The target was a polymerase nucleotidyl transferase domain-containing protein from Chroococcales, possibly one domain of a longer chain. Enzymes of this class generally transfer a nucleotide onto another molecule. The binder was a nanobody, a single antibody domain that meets its target mainly through three loops, CDR1 to CDR3. Every structure and binding effect described here was computed, not measured, so whether any of these designs really binds is unknown.

Target sequence: MTLQDVMELAKQLSPMDKKCLVEQLSSEVNPEEVKPKTLEEIKAILIPYKPFLIERFKIQELGLFGSYVRGEQTKDSDVDILVEFSQVPTLFDLVEVEYLISDKLGLPVDLIDKKSLKAALREQILNETVYL

Starting nanobody sequence: DVQLQESGGGLVQAGGSLRLSCAASGSTDTILVRGWWRQAPGKEREFVARILINGSIRLADSVKGRFTISIDSAENTLALQMNRLKPEDTAVYYCFAKSLRDYWGQGTQVTVSS

Predicted complex (target, then binder):
Amino acid sequence: MTLQDVMELAKQLSPMDKKCLVEQLSSEVNPEEVKPKTLEEIKAILIPYKPFLIERFKIQELGLFGSYVRGEQTKDSDVDILVEFSQVPTLFDLVEVEYLISDKLGLPVDLIDKKSLKAALREQILNETVYL
Amino acid sequence: DVQLQESGGGLVQAGGSLRLSCAASGSTDTILVRGWWRQAPGKEREFVARILINGSIRLADSVKGRFTISIDSAENTLALQMNRLKPEDTAVYYCFAKSLRDYWGQGTQVTVSS
Repeated sequence: MTLQDVMELAKQLSPMDKKCLVEQLSSEVNPEEVKPKTLEEIKAILIPYKPFLIERFKIQELGLFGSYVRGEQTKDSDVDILVEFSQVPTLFDLVEVEYLISDKLGLPVDLIDKKSLKAALREQILNETVYL
Repeated sequence: DVQLQESGGGLVQAGGSLRLSCAASGSTDTILVRGWWRQAPGKEREFVARILINGSIRLADSVKGRFTISIDSAENTLALQMNRLKPEDTAVYYCFAKSLRDYWGQGTQVTVSS
């Protein structure tokens, strides 16, 4: 079986299975640690996707905060995303936006609505947020 | 600071149920995310479930349909209802909270016998 043969079979996999395969092979080649995505990699994926999200969900602001912004993310870290809608979203809207971004990134996402922030954290989170 | 205390772990037969509780105290107004992770012997810690401040819930695929996560805001208590337990669910279960920092409980043992 050649490398070409293996590549042809891999093309038939679902996106999720392709991702699992890549992660497994990466672990075998460099077993000490799988590196998490960087902030710049996250931005590169989301910036082109942002216009769709804005139009579909009437999003006013979309940004990143938390461990990915601070460079402290691990393989287990969720991506923290700050959102503000131009009108009051439904819970279904919140869940759907979170799901779509998570699917696009291939990473778990915690979508935090700006208006949900309590005063104790608001200033610090807003100050560290990197807007898309 | 936030302090987390788990309870409700124990030994149960396969097919049985357990309900884990996690009481939060301290600066609980700062919590954005609450959830559960677990670690089986010889394995890496794995995600189980979490609930966001906005009410959004995420469950690991391995527990969907069997586990339910909920929060009682009046008592600052996070719960994990675990039904149709399998031997594969045997692990130490950790309560988790995220604010500006991550907070972890000390863990509670769940053992599911076949």

Residues in both chains are numbered sequentially from the first one shown.

The target's site had two characters. One part was acidic, with D76, D78, D80, D110 and D113 near one another and E98 on a neighbouring helix. The other was greasy, formed by L91, L94 and V95 on that helix and by L121 and I125 further along the chain. K75 and K118 added positive charge at the edges.

In the starting model, the binder's R50, R58 and K98 made salt bridges to the acidic part, while its T30, L32 and L100 lay against L121. This design was the first baseline.

## K98M

K98 sat in the middle of CDR3, where its positive charge formed salt bridges with the target's D80 and D110. The substitution put an uncharged, flexible methionine there. The variant was a much poorer predicted binder, and the baseline stayed as it was. The model gave no dependable placement for M98, so no new contacts can be described. A likely reason is that methionine has no charge to offer two aspartates.

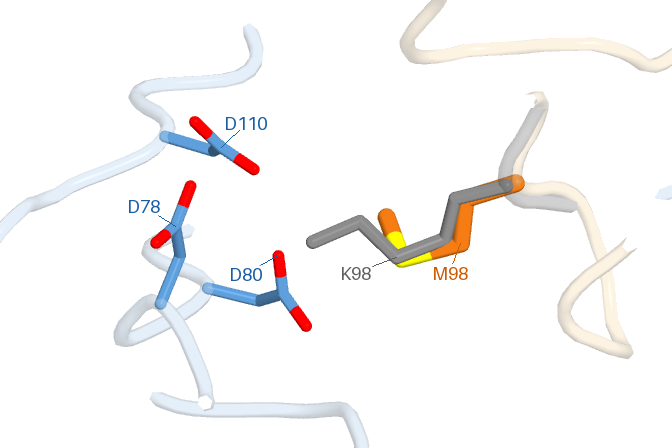
K98M, with the old side chain in gray, the new one in orange and target residues D78, D80 and D110 in blue, laid onto the earlier design's pose. These views use one predicted model apiece and draw its polar contacts as dashes; a bond that most other predictions lack is treated as absent in the text.

## K98M with L100I

This variant combined K98M with L100I. Two positions along CDR3 from K98, L100 rested against the target's L121 and Q124. Isoleucine is as greasy as leucine but branches differently. Computed binding went down sharply, and the baseline was kept. Neither new residue had a trustworthy position. K98M alone had already been predicted to be very damaging, so this result says little about L100I.

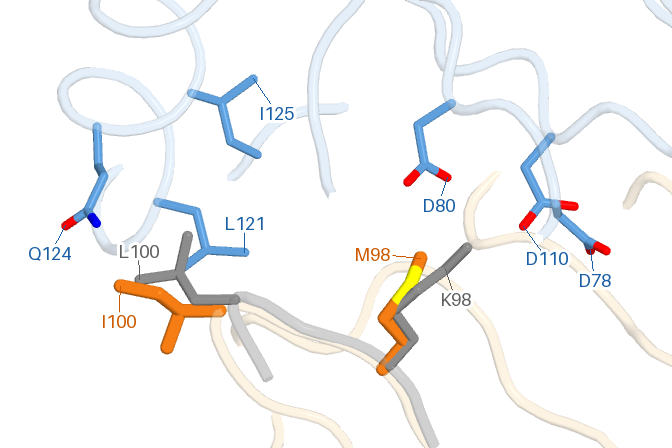
K98M and L100I laid onto the earlier design's pose, with target residues D78, D80, D110, L121, Q124 and I125.

## L100A

Here L100 was changed by itself, cutting the side chain that covered L121 and Q124 down to a single methyl group. The variant was predicted to bind more weakly, a plain loss rather than a drastic one, and the baseline did not change. A100 made only slight contact with R70, L121 and Q124 of the target. Alanine was probably too small to cover the greasy surface that leucine had filled.

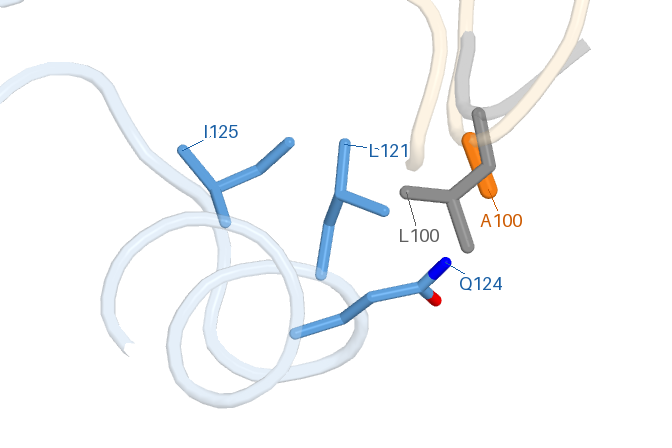
L100A beside target residues L121, Q124 and I125.

## L52Y

L52, in CDR2, lay against D110 and L111 on a target strand. Tyrosine is also partly greasy, but it is larger, aromatic and carries a hydroxyl group. Would the extra surface help? The substitution was predicted to be severely damaging, so L52 remained in the baseline. No reliable pose emerged for Y52. Its bulk may have been too much for a spot that had held leucine.

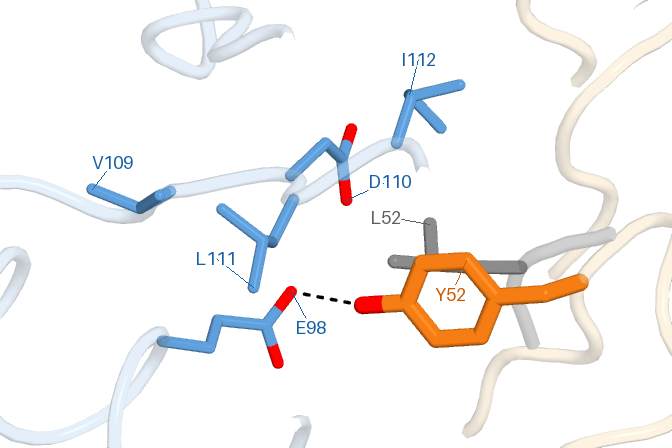
L52Y beside target residues E98, V109, D110, L111 and I112.

## R50E with S56D

Both substitutions were in CDR2. R50 formed salt bridges with the target's E98 and D110 and a hydrogen bond to the backbone of V109, while S56 hydrogen-bonded to E98. Each was replaced by an acidic residue. The variant was expected to reduce affinity greatly, and neither change was carried forward. The model could not place E50 or D56 with confidence. Adding negative charge beside E98 and D110 probably caused repulsion, though the pair cannot show how much each substitution cost.

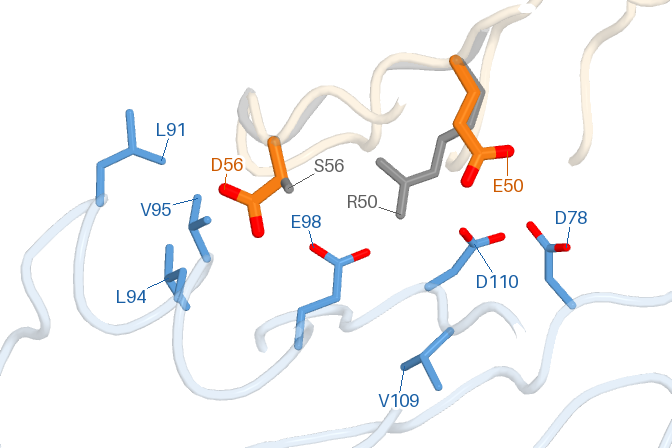
R50E and S56D laid onto the earlier design's pose, with target residues D78, L91, L94, V95, E98, V109 and D110.

## K98Y

K98, still bridging D80 and D110, was next replaced by tyrosine, which is large, aromatic and neutral. It proved a far poorer predicted binder, and the baseline kept its lysine. Again, the new residue had no dependable pose. As with methionine, the missing positive charge is the simplest explanation.

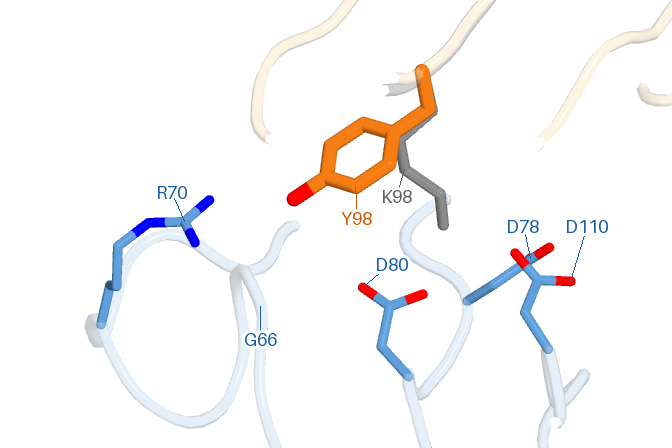
K98Y laid onto the earlier design's pose, with target residues G66, R70, D78, D80 and D110.

## N54K

N54, in CDR2, lay against the target's L94 and hydrogen-bonded to the backbone of L111. Lysine brought length and a positive charge to a site rich in acids. Even so, computed binding went down, by a plain margin, and N54 stayed in the baseline. K54 still touched L94, reached S116 and made a salt bridge with D113, but the hydrogen bond to L111 was gone. That loss may have outweighed the new salt bridge, although the contacts do not settle the matter.

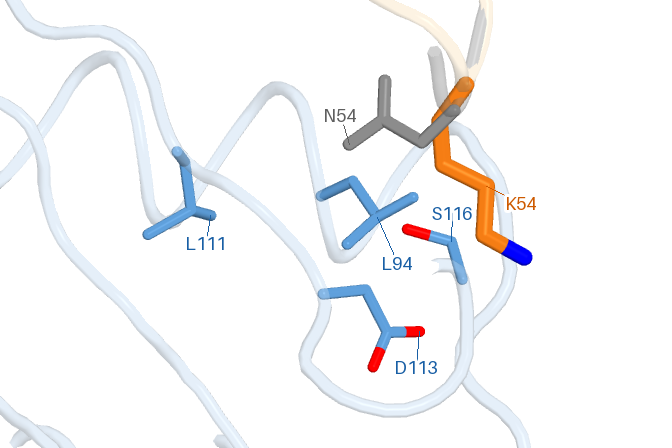
N54K beside target residues L94, L111, D113 and S116.

## R50K with K98R

This variant exchanged one positive residue for another at two positions. R50 held E98, D110 and the backbone of V109; K98 held D80 and D110. The result was predicted to bind much more weakly, and the baseline was unchanged. Yet K50 kept all of R50's contacts and added a salt bridge with D78, and R98 kept both of its salt bridges while also lying against D78. Elsewhere, the binder's W37 lost its contact with D76, and its R58 lost its salt bridge with D78. Crowding of positive groups around D78 may have displaced R58, but which substitution was responsible is unclear.

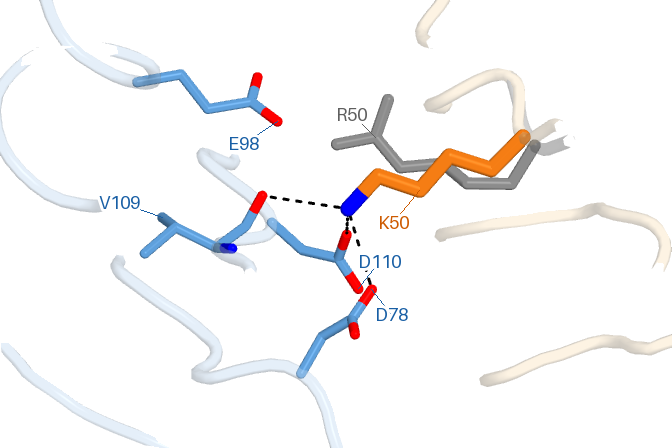
R50K beside target residues D78, E98, V109 and D110.

## V33A with R101T

V33, in CDR1, sat against the target's D110. R101, near the end of CDR3, had no lasting contact with the target. The variant shortened the first and removed the charge of the second. It was a better predicted binder, and both substitutions entered the baseline. A33 only grazed D110, T101 still made no steady contact, and K98 gained a salt bridge with D78. A smaller residue at 33 may have eased the fit near D110, but the two changes were never separated, so neither can claim the gain.

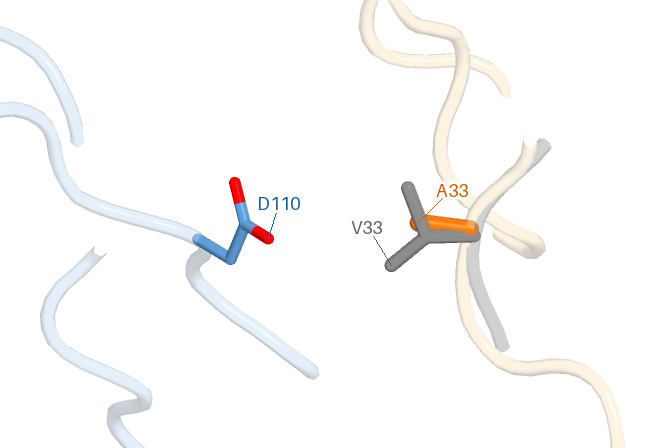
V33A beside target residue D110.

## D29T with G55R

D29, in CDR1, lightly touched the target's K118 and A120, and G55, in CDR2, brushed L91. Threonine removed a negative charge; arginine added a long, positive side chain where there had been none. The pair was predicted to be highly damaging, and the baseline kept D29 and G55. Neither new residue could be placed reliably. Arginine may have been too large and too polar beside L91, but the effects of the two substitutions remain entangled.

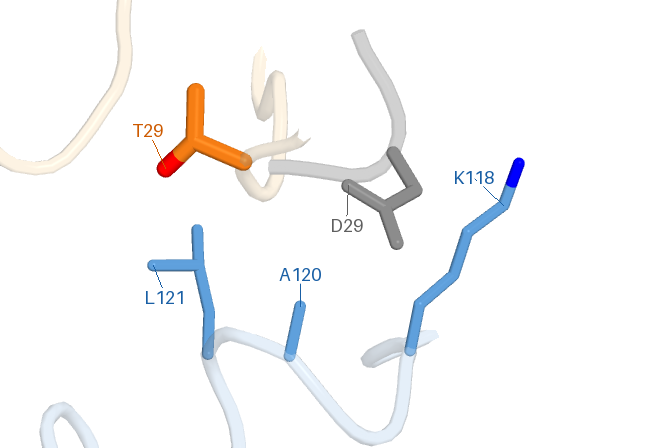
D29T laid onto the earlier design's pose, with target residues K118, A120 and L121.

## S56T

S56 still hydrogen-bonded to E98. Threonine keeps the hydroxyl group and adds a methyl. This variant was predicted to bind more tightly, by a plain margin, and T56 joined A33 and T101 in the baseline. T56 gave up the hydrogen bond and settled against L94 and V95, while K98 lost its salt bridge with D78. The added methyl probably suited the greasy face of the helix.

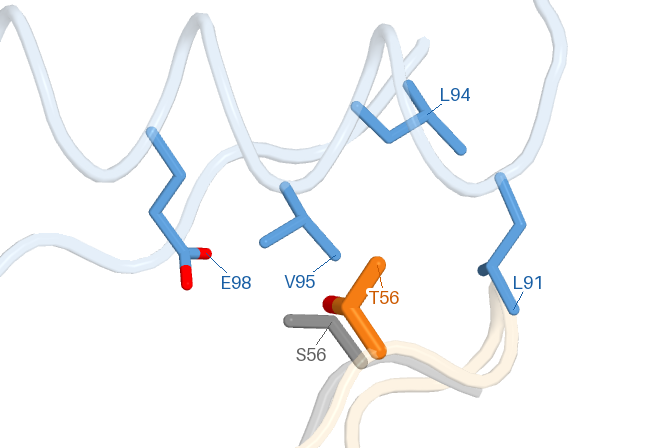
S56T beside target residues L91, L94, V95 and E98.

## K98N

Asparagine is polar but neutral, and shorter than the lysine that bridged D80 and D110. Could polarity stand in for charge? Computed binding fell steeply, and K98 was retained. N98 had no dependable position. Like the other neutral residues tried here, it could not form a salt bridge with the aspartates.

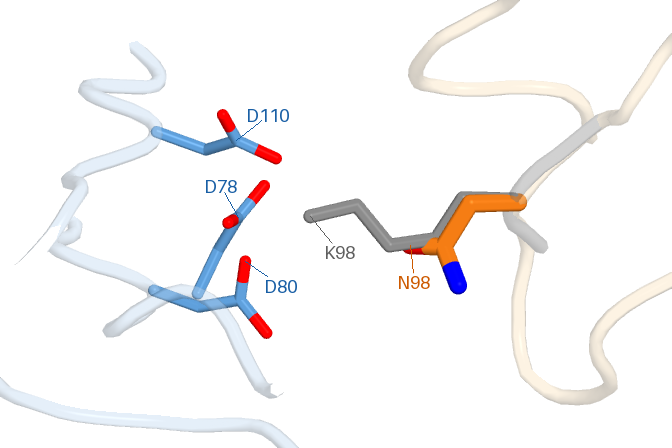
K98N laid onto the earlier design's pose, with target residues D78, D80 and D110.

## D29L with I53R

D29 made its light contact with K118 and A120, and I53, in CDR2, lay against S116. The substitutions made the first greasy and the second positively charged. Together they were expected to reduce affinity greatly, so the baseline did not move. Neither new side chain had a trustworthy pose. One possible cause is repulsion between R53 and the nearby K118, but D29L may have contributed.

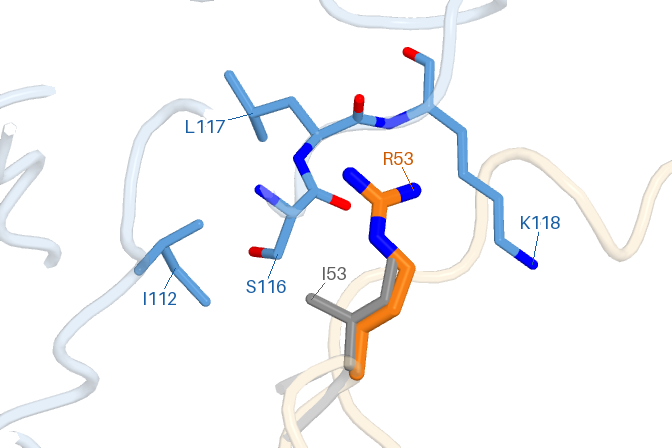
I53R laid onto the earlier design's pose, with target residues I112, S116, L117 and K118.

## R58V with L100K

R58, at the end of CDR2, formed a salt bridge with D78, and L100 covered L121 and Q124. This variant put a greasy residue in the charged position and a charged one in the greasy position. It was a far poorer predicted binder, and neither substitution was kept. No confident placement was found for V58 or K100. Both exchanges mismatched their surroundings, though their separate costs are unknown.

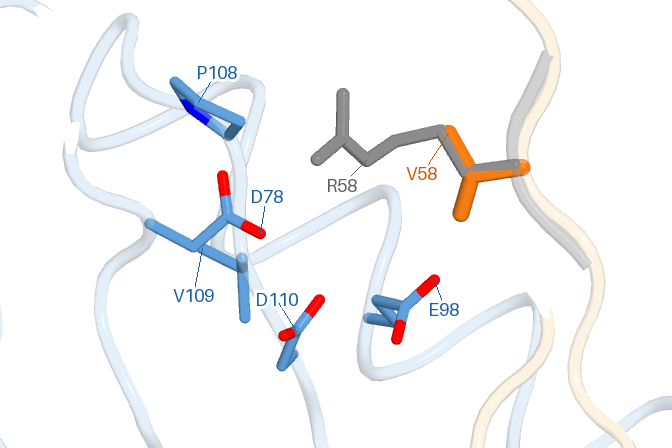
R58V laid onto the earlier design's pose, with target residues D78, E98, P108, V109 and D110.

## D29L with R58K

Here R58 became lysine, which keeps the positive charge that met D78, while D29 beside K118 and A120 again became leucine. The variant was predicted to be severely damaging, and the baseline stood. Neither residue was placed dependably. The contacts do not explain the result, and D29L could have caused much of it.

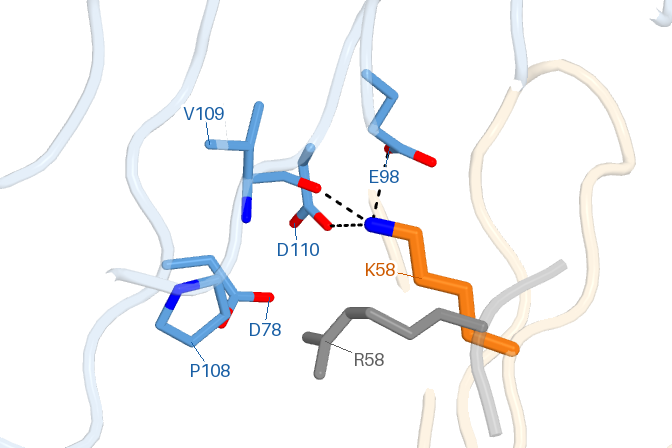
R58K beside target residues D78, E98, P108, V109 and D110.

## S99G

S99, between K98 and L100 in CDR3, lightly touched L121. Glycine removed its side chain altogether. The substitution was predicted to be tolerated, with binding about the same, and the baseline kept S99. G99 had no steady contact, while K98 regained its salt bridge with D78. The small change fits a side chain that had done little at the interface.

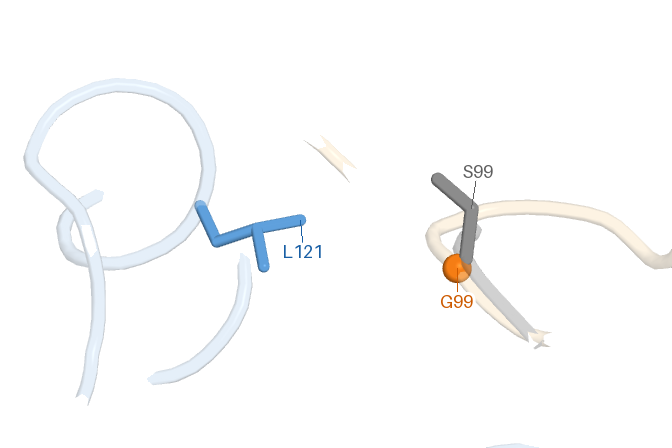
S99G beside target residue L121.

## The final design

The best design was therefore the start plus V33A, R101T and S56T. It was a far better predicted binder than the start, and its modelled interface was confident.

Final nanobody sequence: DVQLQESGGGLVQAGGSLRLSCAASGSTDTILARGWWRQAPGKEREFVARILINGTIRLADSVKGRFTISIDSAENTLALQMNRLKPEDTAVYYCFAKSLTDYWGQGTQVTVSS

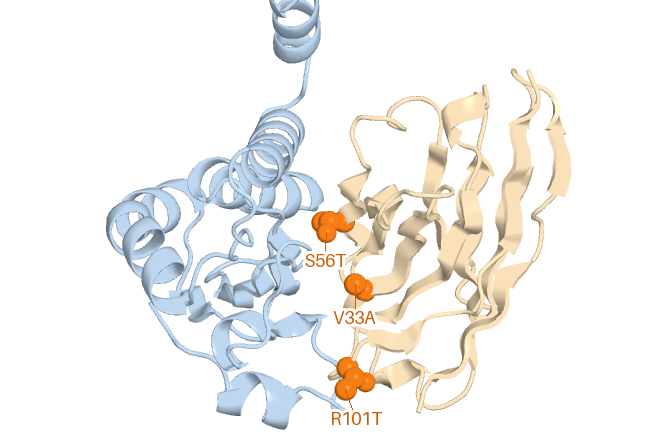
The whole final complex, with the target in pale blue, the binder in pale orange and the side chains that differ from the start as orange spheres.

## What this target wants from a binder

The predictions favor positive charge facing the acidic part of the site. K98 is the clearest case: methionine, tyrosine and asparagine were each predicted to be very damaging there. Arginine was tried only alongside R50K, so it remains unresolved. R50 and R58 also appear to matter through their salt bridges, but their substitutions always came with others. Keeping both arginines is the cautious choice, since variants with lysine at either position fared badly too.

The greasy part favors side chains that fill space without excess bulk. L100 should stay large enough to cover L121, and L52 should not become tyrosine. At position 56, threonine is favored over serine, and an acid near E98 looks unwise. N54 is best kept for its hydrogen bond to the backbone of L111, even though lysine can reach D113.

Avoid adding negative charge near E98 and D110, and be wary of positive charge near K118 or a long side chain at G55. Changes at D29 fared badly, but never alone. V33A with R101T is favored as a pair, and S99 seems free to vary, at least to glycine.